# Side-chain requirements at a nanobody interface with a DjlA domain protein

The target was a co-chaperone DjlA N-terminal domain-containing protein from Rhodospirillales, of which the sequence used may represent a single domain.

Target sequence: MRQELQEIKVHIYEDGSISESELRLLRGLFAGGFGEEEAALLLDLNNVLSGEGLPEAFADLFVEMLAGYVVVDGAIDAARWEWMRSTMLNDNVIDAIELRLLGEIAARAKFVPDSLARYLK

Starting nanobody: QVQLQESGGGLVQAGGSLRLTCALSERDDSISVMGWFRQPPGKEREFVASLLLRDGSTHYTDSVKGRFTISRDNAENTLYLQMNSLKTEDTAVYYCAALEKYDSSNPYFTLYWGQGTQVTVSS

The site was largely helical and included a loop running from target Asn92 to Asp95. Residues are numbered sequentially along each chain, not by an antibody convention. All structures and binding effects described here were computed, and experiments might give different results.

## CDR2 and neighbouring loop positions

The first variant, L52D in CDR2, was a poorer predicted binder than the starting design. Binder Leu52 had rested against target Asp95, so the change may have brought two negative charges together. The variant could not be placed reliably on the target, which left this explanation unconfirmed.

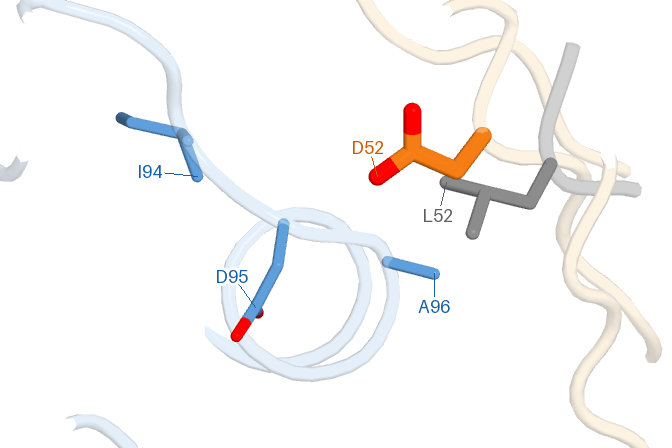
L52D is shown with the old side chain in gray, the new one in orange, and target Ile94, Asp95 and Ala96 in blue. In every panel, a dashed line is a polar contact in that particular model; the discussion ignores those that don't recur across predictions.

With S50M, also in CDR2, the modelled interface deteriorated sharply. Binder Ser50 had only grazed target Ala96 and Leu99, and no dependable arrangement emerged for the methionine variant. A longer side chain may have needed more room than the position offered.

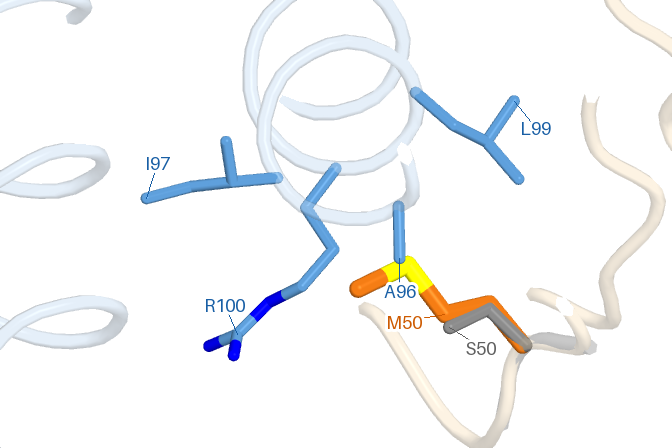
S50M is overlaid on the earlier design's pose, with target Ala96, Ile97, Leu99 and Arg100.

The CDR1 pair S32N/V33A was predicted to bind better and became the current lead. Binder Asn32 lay against target Ile94, as the serine had, while Ala33 kept the valine's contact with target Leu99 but gave up those with Asp95 and Ala96. In CDR2, Ser50 gained a hydrogen bond to the target Ala96 backbone, and binder Leu52 and His59 reached target Ile94 and Ile97, respectively. The smaller alanine may have let CDR2 settle closer, although neither change was tested alone.

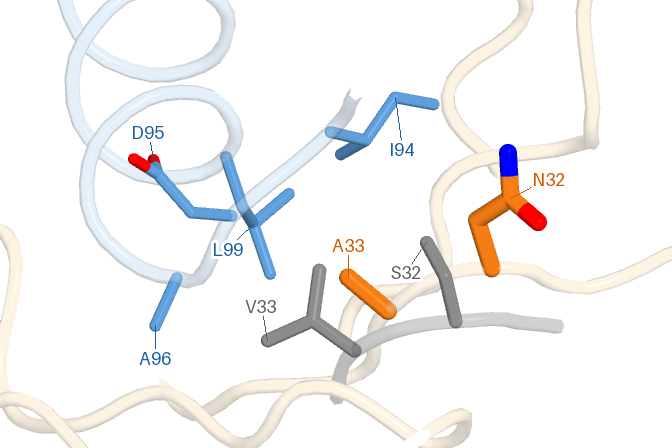
S32N/V33A is shown with target Ile94, Asp95, Ala96 and Leu99.

Adding L52F/Y112F produced a far poorer predicted binder. In the current lead, Leu52 touched target Ile94 and Asp95, and CDR3 Tyr112 lay against target Tyr119. The variant's position was uncertain, and the effect of added bulk in CDR2 could not be separated from that of the missing tyrosine hydroxyl.

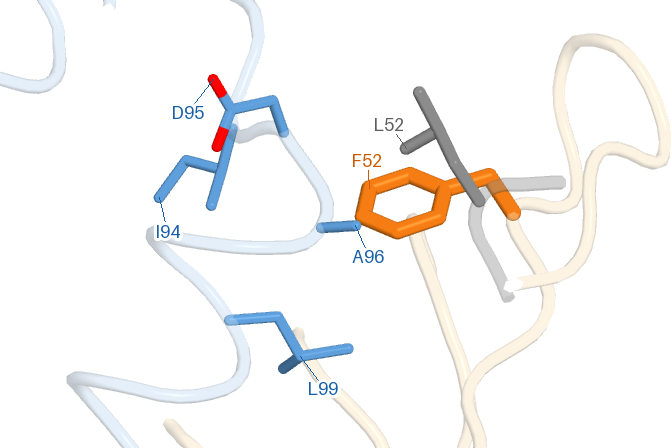
L52F is shown beside target Ile94, Asp95, Ala96 and Leu99.

S50L/L111F was predicted to bind much worse, and its contacts could not be assigned. Leucine lacked the hydroxyl through which binder Ser50 had bonded to target Ala96. In CDR3, Leu111 had fitted against target Leu102 and Leu116 while its backbone paired with target Ala117 and Tyr119. A rigid aromatic ring might have disturbed that pairing, but either change could have been responsible.

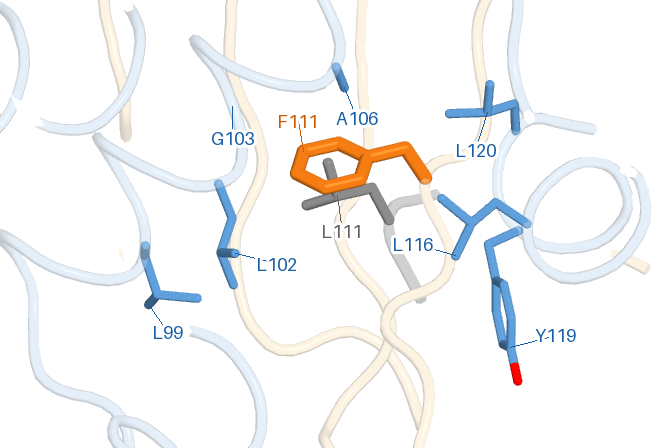
L111F is shown among target residues including Leu102, Leu116 and Tyr119.

Under S50D/P107Q, the modelled interface deteriorated greatly. Aspartate put a charge where binder Ser50 had met the nonpolar target residues Ala96 and Leu99. The backbone of CDR3 Pro107 had accepted a hydrogen bond from target Arg85, and removing the proline ring may have loosened the loop. Without a trustworthy model of the complex, both explanations remained open.

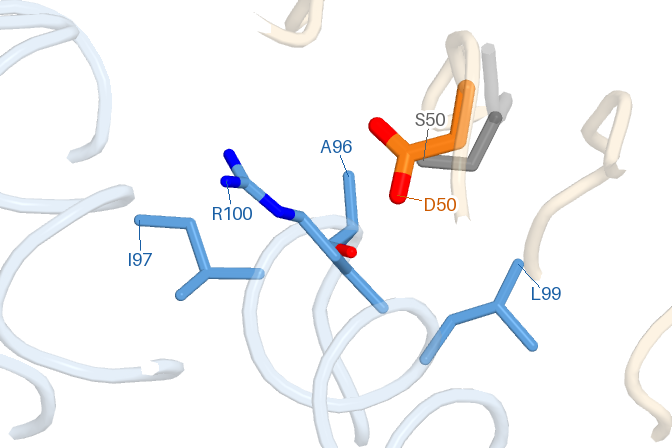
S50D is shown with target Ala96, Ile97, Leu99 and Arg100.

## The surface around target Ile94 and Leu99

The CDR3 change L99V gave a much poorer predicted binder than the current lead, which was still S32N/V33A. Binder Leu99 had spanned target Ile94, Leu99 and Leu102, whereas the shorter valine no longer reached Leu102. Binder Leu52 also lost contact with target Ile94. A new hydrogen bond from binder Asn32 to the target Ile94 backbone apparently did not compensate in this background.

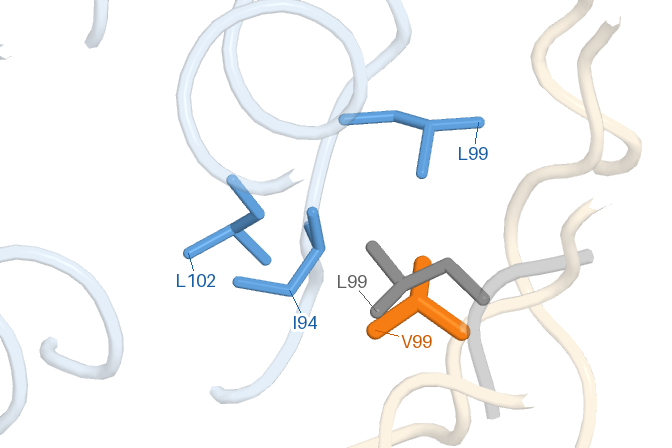
Binder L99V is shown with target Ile94, Leu99 and Leu102.

M34W/T58I, spanning CDR1 and CDR2, was predicted to bind worse. Tryptophan, like methionine before it, only brushed target Leu99, and isoleucine lost the threonine's marginal contact with target Ala96. Framework Arg45 gained a contact with target Ala107, but binder Leu111 lost its backbone hydrogen bond to target Tyr119. The larger side chains therefore seemed to act indirectly, adding no packing of their own against the target.

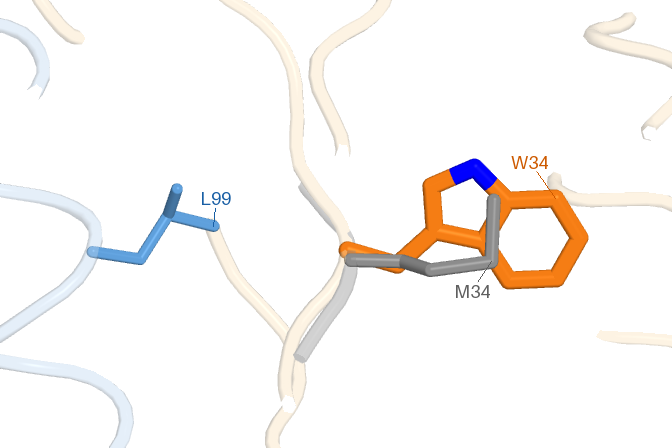
M34W is shown near target Leu99.

The CDR3 variant E100F/Y102F was a far poorer predicted binder. Binder Glu100 had made no consistent target contact, while Tyr102 had leaned on target Leu89 and hydrogen-bonded to Glu98. Phenylalanine could not supply that bond, a plausible cost. However, the complex was poorly defined, and replacing the glutamate might also have altered the loop.

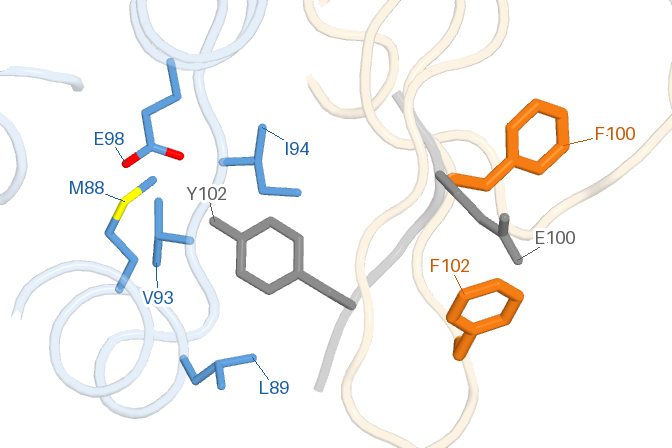
E100F/Y102F is overlaid on the earlier design's pose, with target residues including Leu89, Ile94 and Glu98.

The modelled interface deteriorated severely with L99G. Glycine removed the whole side chain that had touched target Ile94, Leu99 and Leu102, and no convincing binding geometry remained. Both lost hydrophobic contact and a more flexible CDR3 could have contributed.

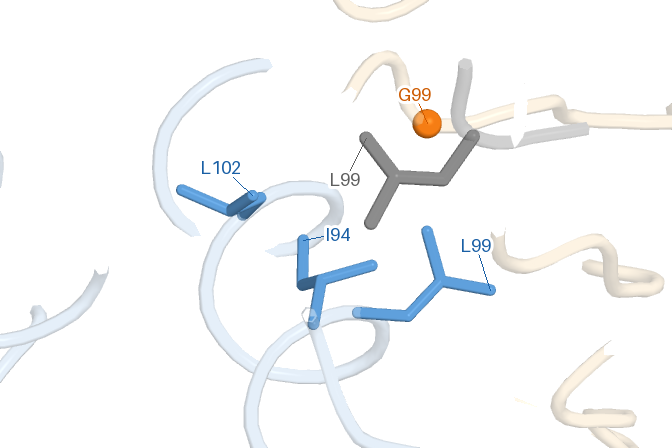
Binder L99G is shown with target Ile94, Leu99 and Leu102.

L52D/L99V was predicted to bind far better and was carried forward alongside S32N/V33A. The nanobody shifted on the target: its Asn32 moved from target Ile94 to Val93, and its Ala33 gained contacts with target Asp95 and Ala96. Framework Asp62 moved away from the like charge of target Glu56, although binder His59 lost a hydrogen bond to target Arg100.

The local contacts did not explain the gain, since binder Asp52 sat near the negative target Asp95 and Val99 still fell short of target Leu102. Each change had been unfavourable alone, L52D in the starting design and L99V after S32N/V33A. Together, the smaller side chains may have permitted a better overall fit.

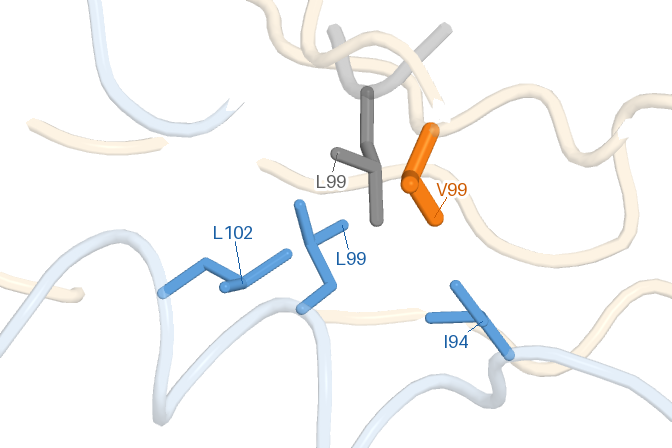
The L99V change of L52D/L99V is shown with target Ile94, Leu99 and Leu102.

## CDR3 along the target's C-terminal segment

Relative to this new lead, S50F/L111M was a much poorer predicted binder. Binder Ser50 had lightly touched target Ala96, while Leu111 had come to lie against target Tyr119 and Leu120, its backbone bonded to that of Arg118. The variant had no well-defined placement. Crowding by phenylalanine would be consistent with S50M, though the methionine at position 111 may have contributed as well.

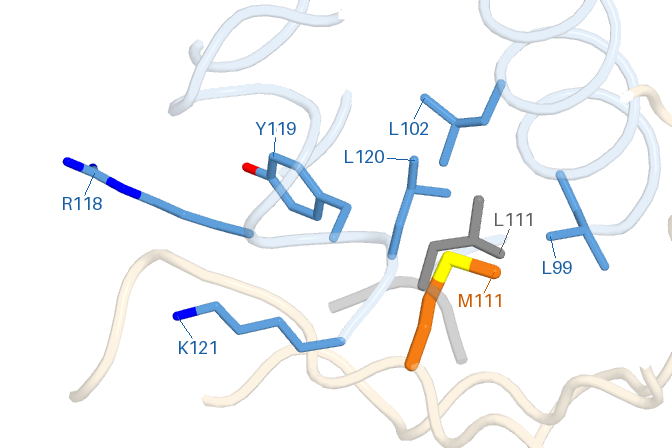
L111M is shown among target residues including Arg118, Tyr119 and Leu120.

With T110I, the modelled interface deteriorated. Binder Thr110 had contacted target Arg118, whereas isoleucine met Lys121 instead. Framework Trp113 lost both its own contact with target Lys121 and its hydrogen bond to the target Leu120 backbone, suggesting that the new contact came at a neighbour's expense.

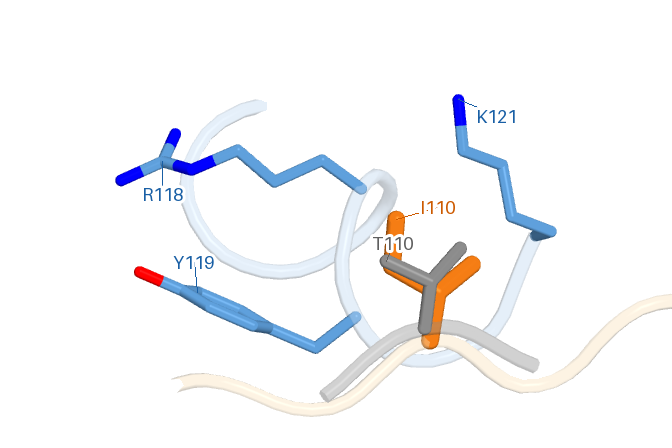
T110I is shown with target Arg118, Tyr119 and Lys121.

L111Q was predicted to bind far worse, and its orientation on the target was unresolved. Glutamine could in principle have kept the backbone bond to target Arg118, but its polar amide was probably a poor substitute for leucine against target Tyr119 and Leu120. This single change indicated that the side chain at position 111 mattered in its own right.

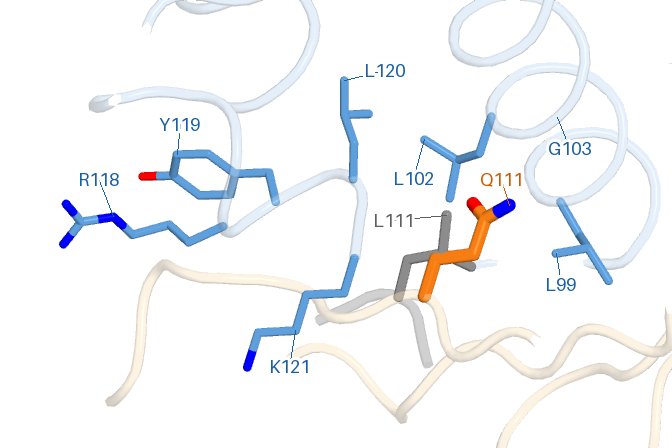
L111Q is shown among target residues including Leu102, Tyr119 and Leu120.

## The loop around target Asn92 and Val93

The modelled interface improved with K101V in CDR3, and this variant became the current lead. Binder Lys101 had hydrogen-bonded to the backbones of target Leu89, Asp91 and Asn92 while touching Leu89, Val93 and Ile94. Valine gave up those bonds and sat against target Asn92, Val93 and Ile94. Binder Asn32 meanwhile exchanged its contact with target Val93 for a hydrogen bond to the Ile94 backbone. A compact nonpolar group may have suited this loop better than a flexible, charged one that was costly to immobilise and withdraw from water.

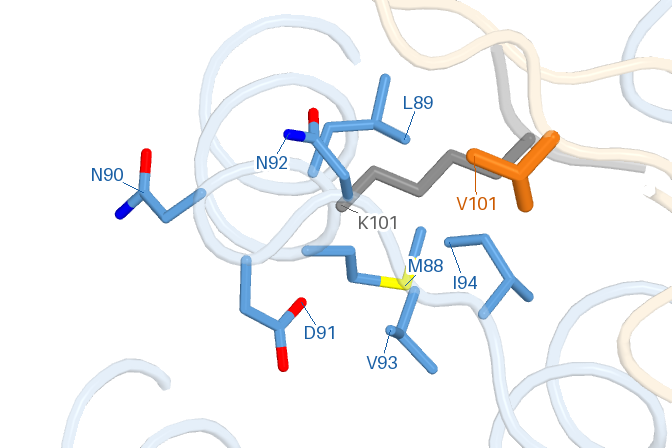
K101V is shown beside target residues Met88 to Ile94.

R54F in CDR2 left predicted binding essentially unchanged and was not retained. Binder Arg54 had touched target Val93, whereas phenylalanine found no stable partner, suggesting that this contact contributed little.

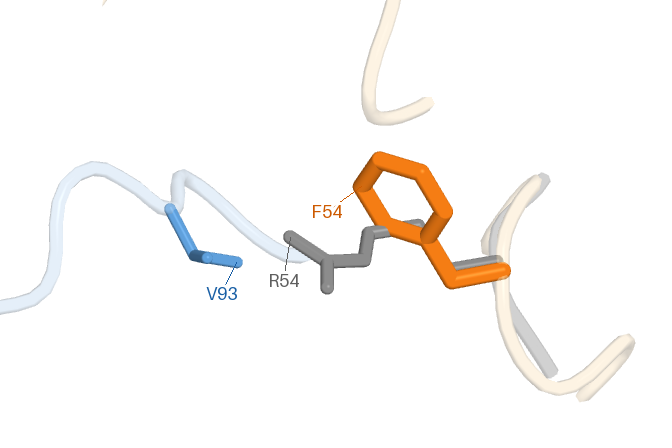
R54F is shown near target Val93.

## The interface as a whole

The best design carried S32N/V33A/L52D/L99V/K101V. It was a far better predicted binder than the starting nanobody, and its interface was modelled with confidence.

Final nanobody: QVQLQESGGGLVQAGGSLRLTCALSERDDSINAMGWFRQPPGKEREFVASLDLRDGSTHYTDSVKGRFTISRDNAENTLYLQMNSLKTEDTAVYYCAAVEVYDSSNPYFTLYWGQGTQVTVSS

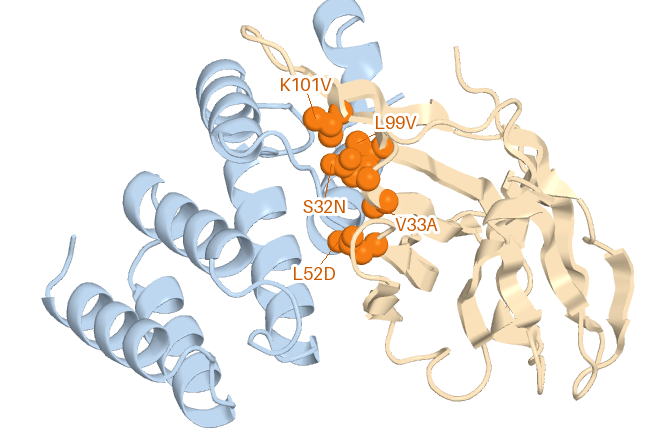
The final complex is shown with the target in pale blue, the binder in pale orange, and the changed side chains as orange spheres.

The predictions favoured compact hydrophobic side chains around target Ile94, supplied by binder Val99 and Val101, with Asn32 bonding to the target backbone and a small Ala33 beside it. Valine at binder position 99 was favoured only together with Asp52, so the two are best treated as a pair. At the target's C-terminal segment, the preferred arrangement kept binder Leu111 for nonpolar packing and backbone pairing, with Thr110 and Trp113 nearby. Binder Phe37, Phe47 and Phe109 provided further aromatic contacts, although they were never varied.

The predictions also favoured keeping a small serine at binder position 50, where every variant with a larger or charged residue fared much worse, though only methionine was tested alone. Other changes to avoid were glycine at binder position 99, isoleucine at 110 and glutamine at 111, and no variant that introduced an aromatic residue improved predicted binding.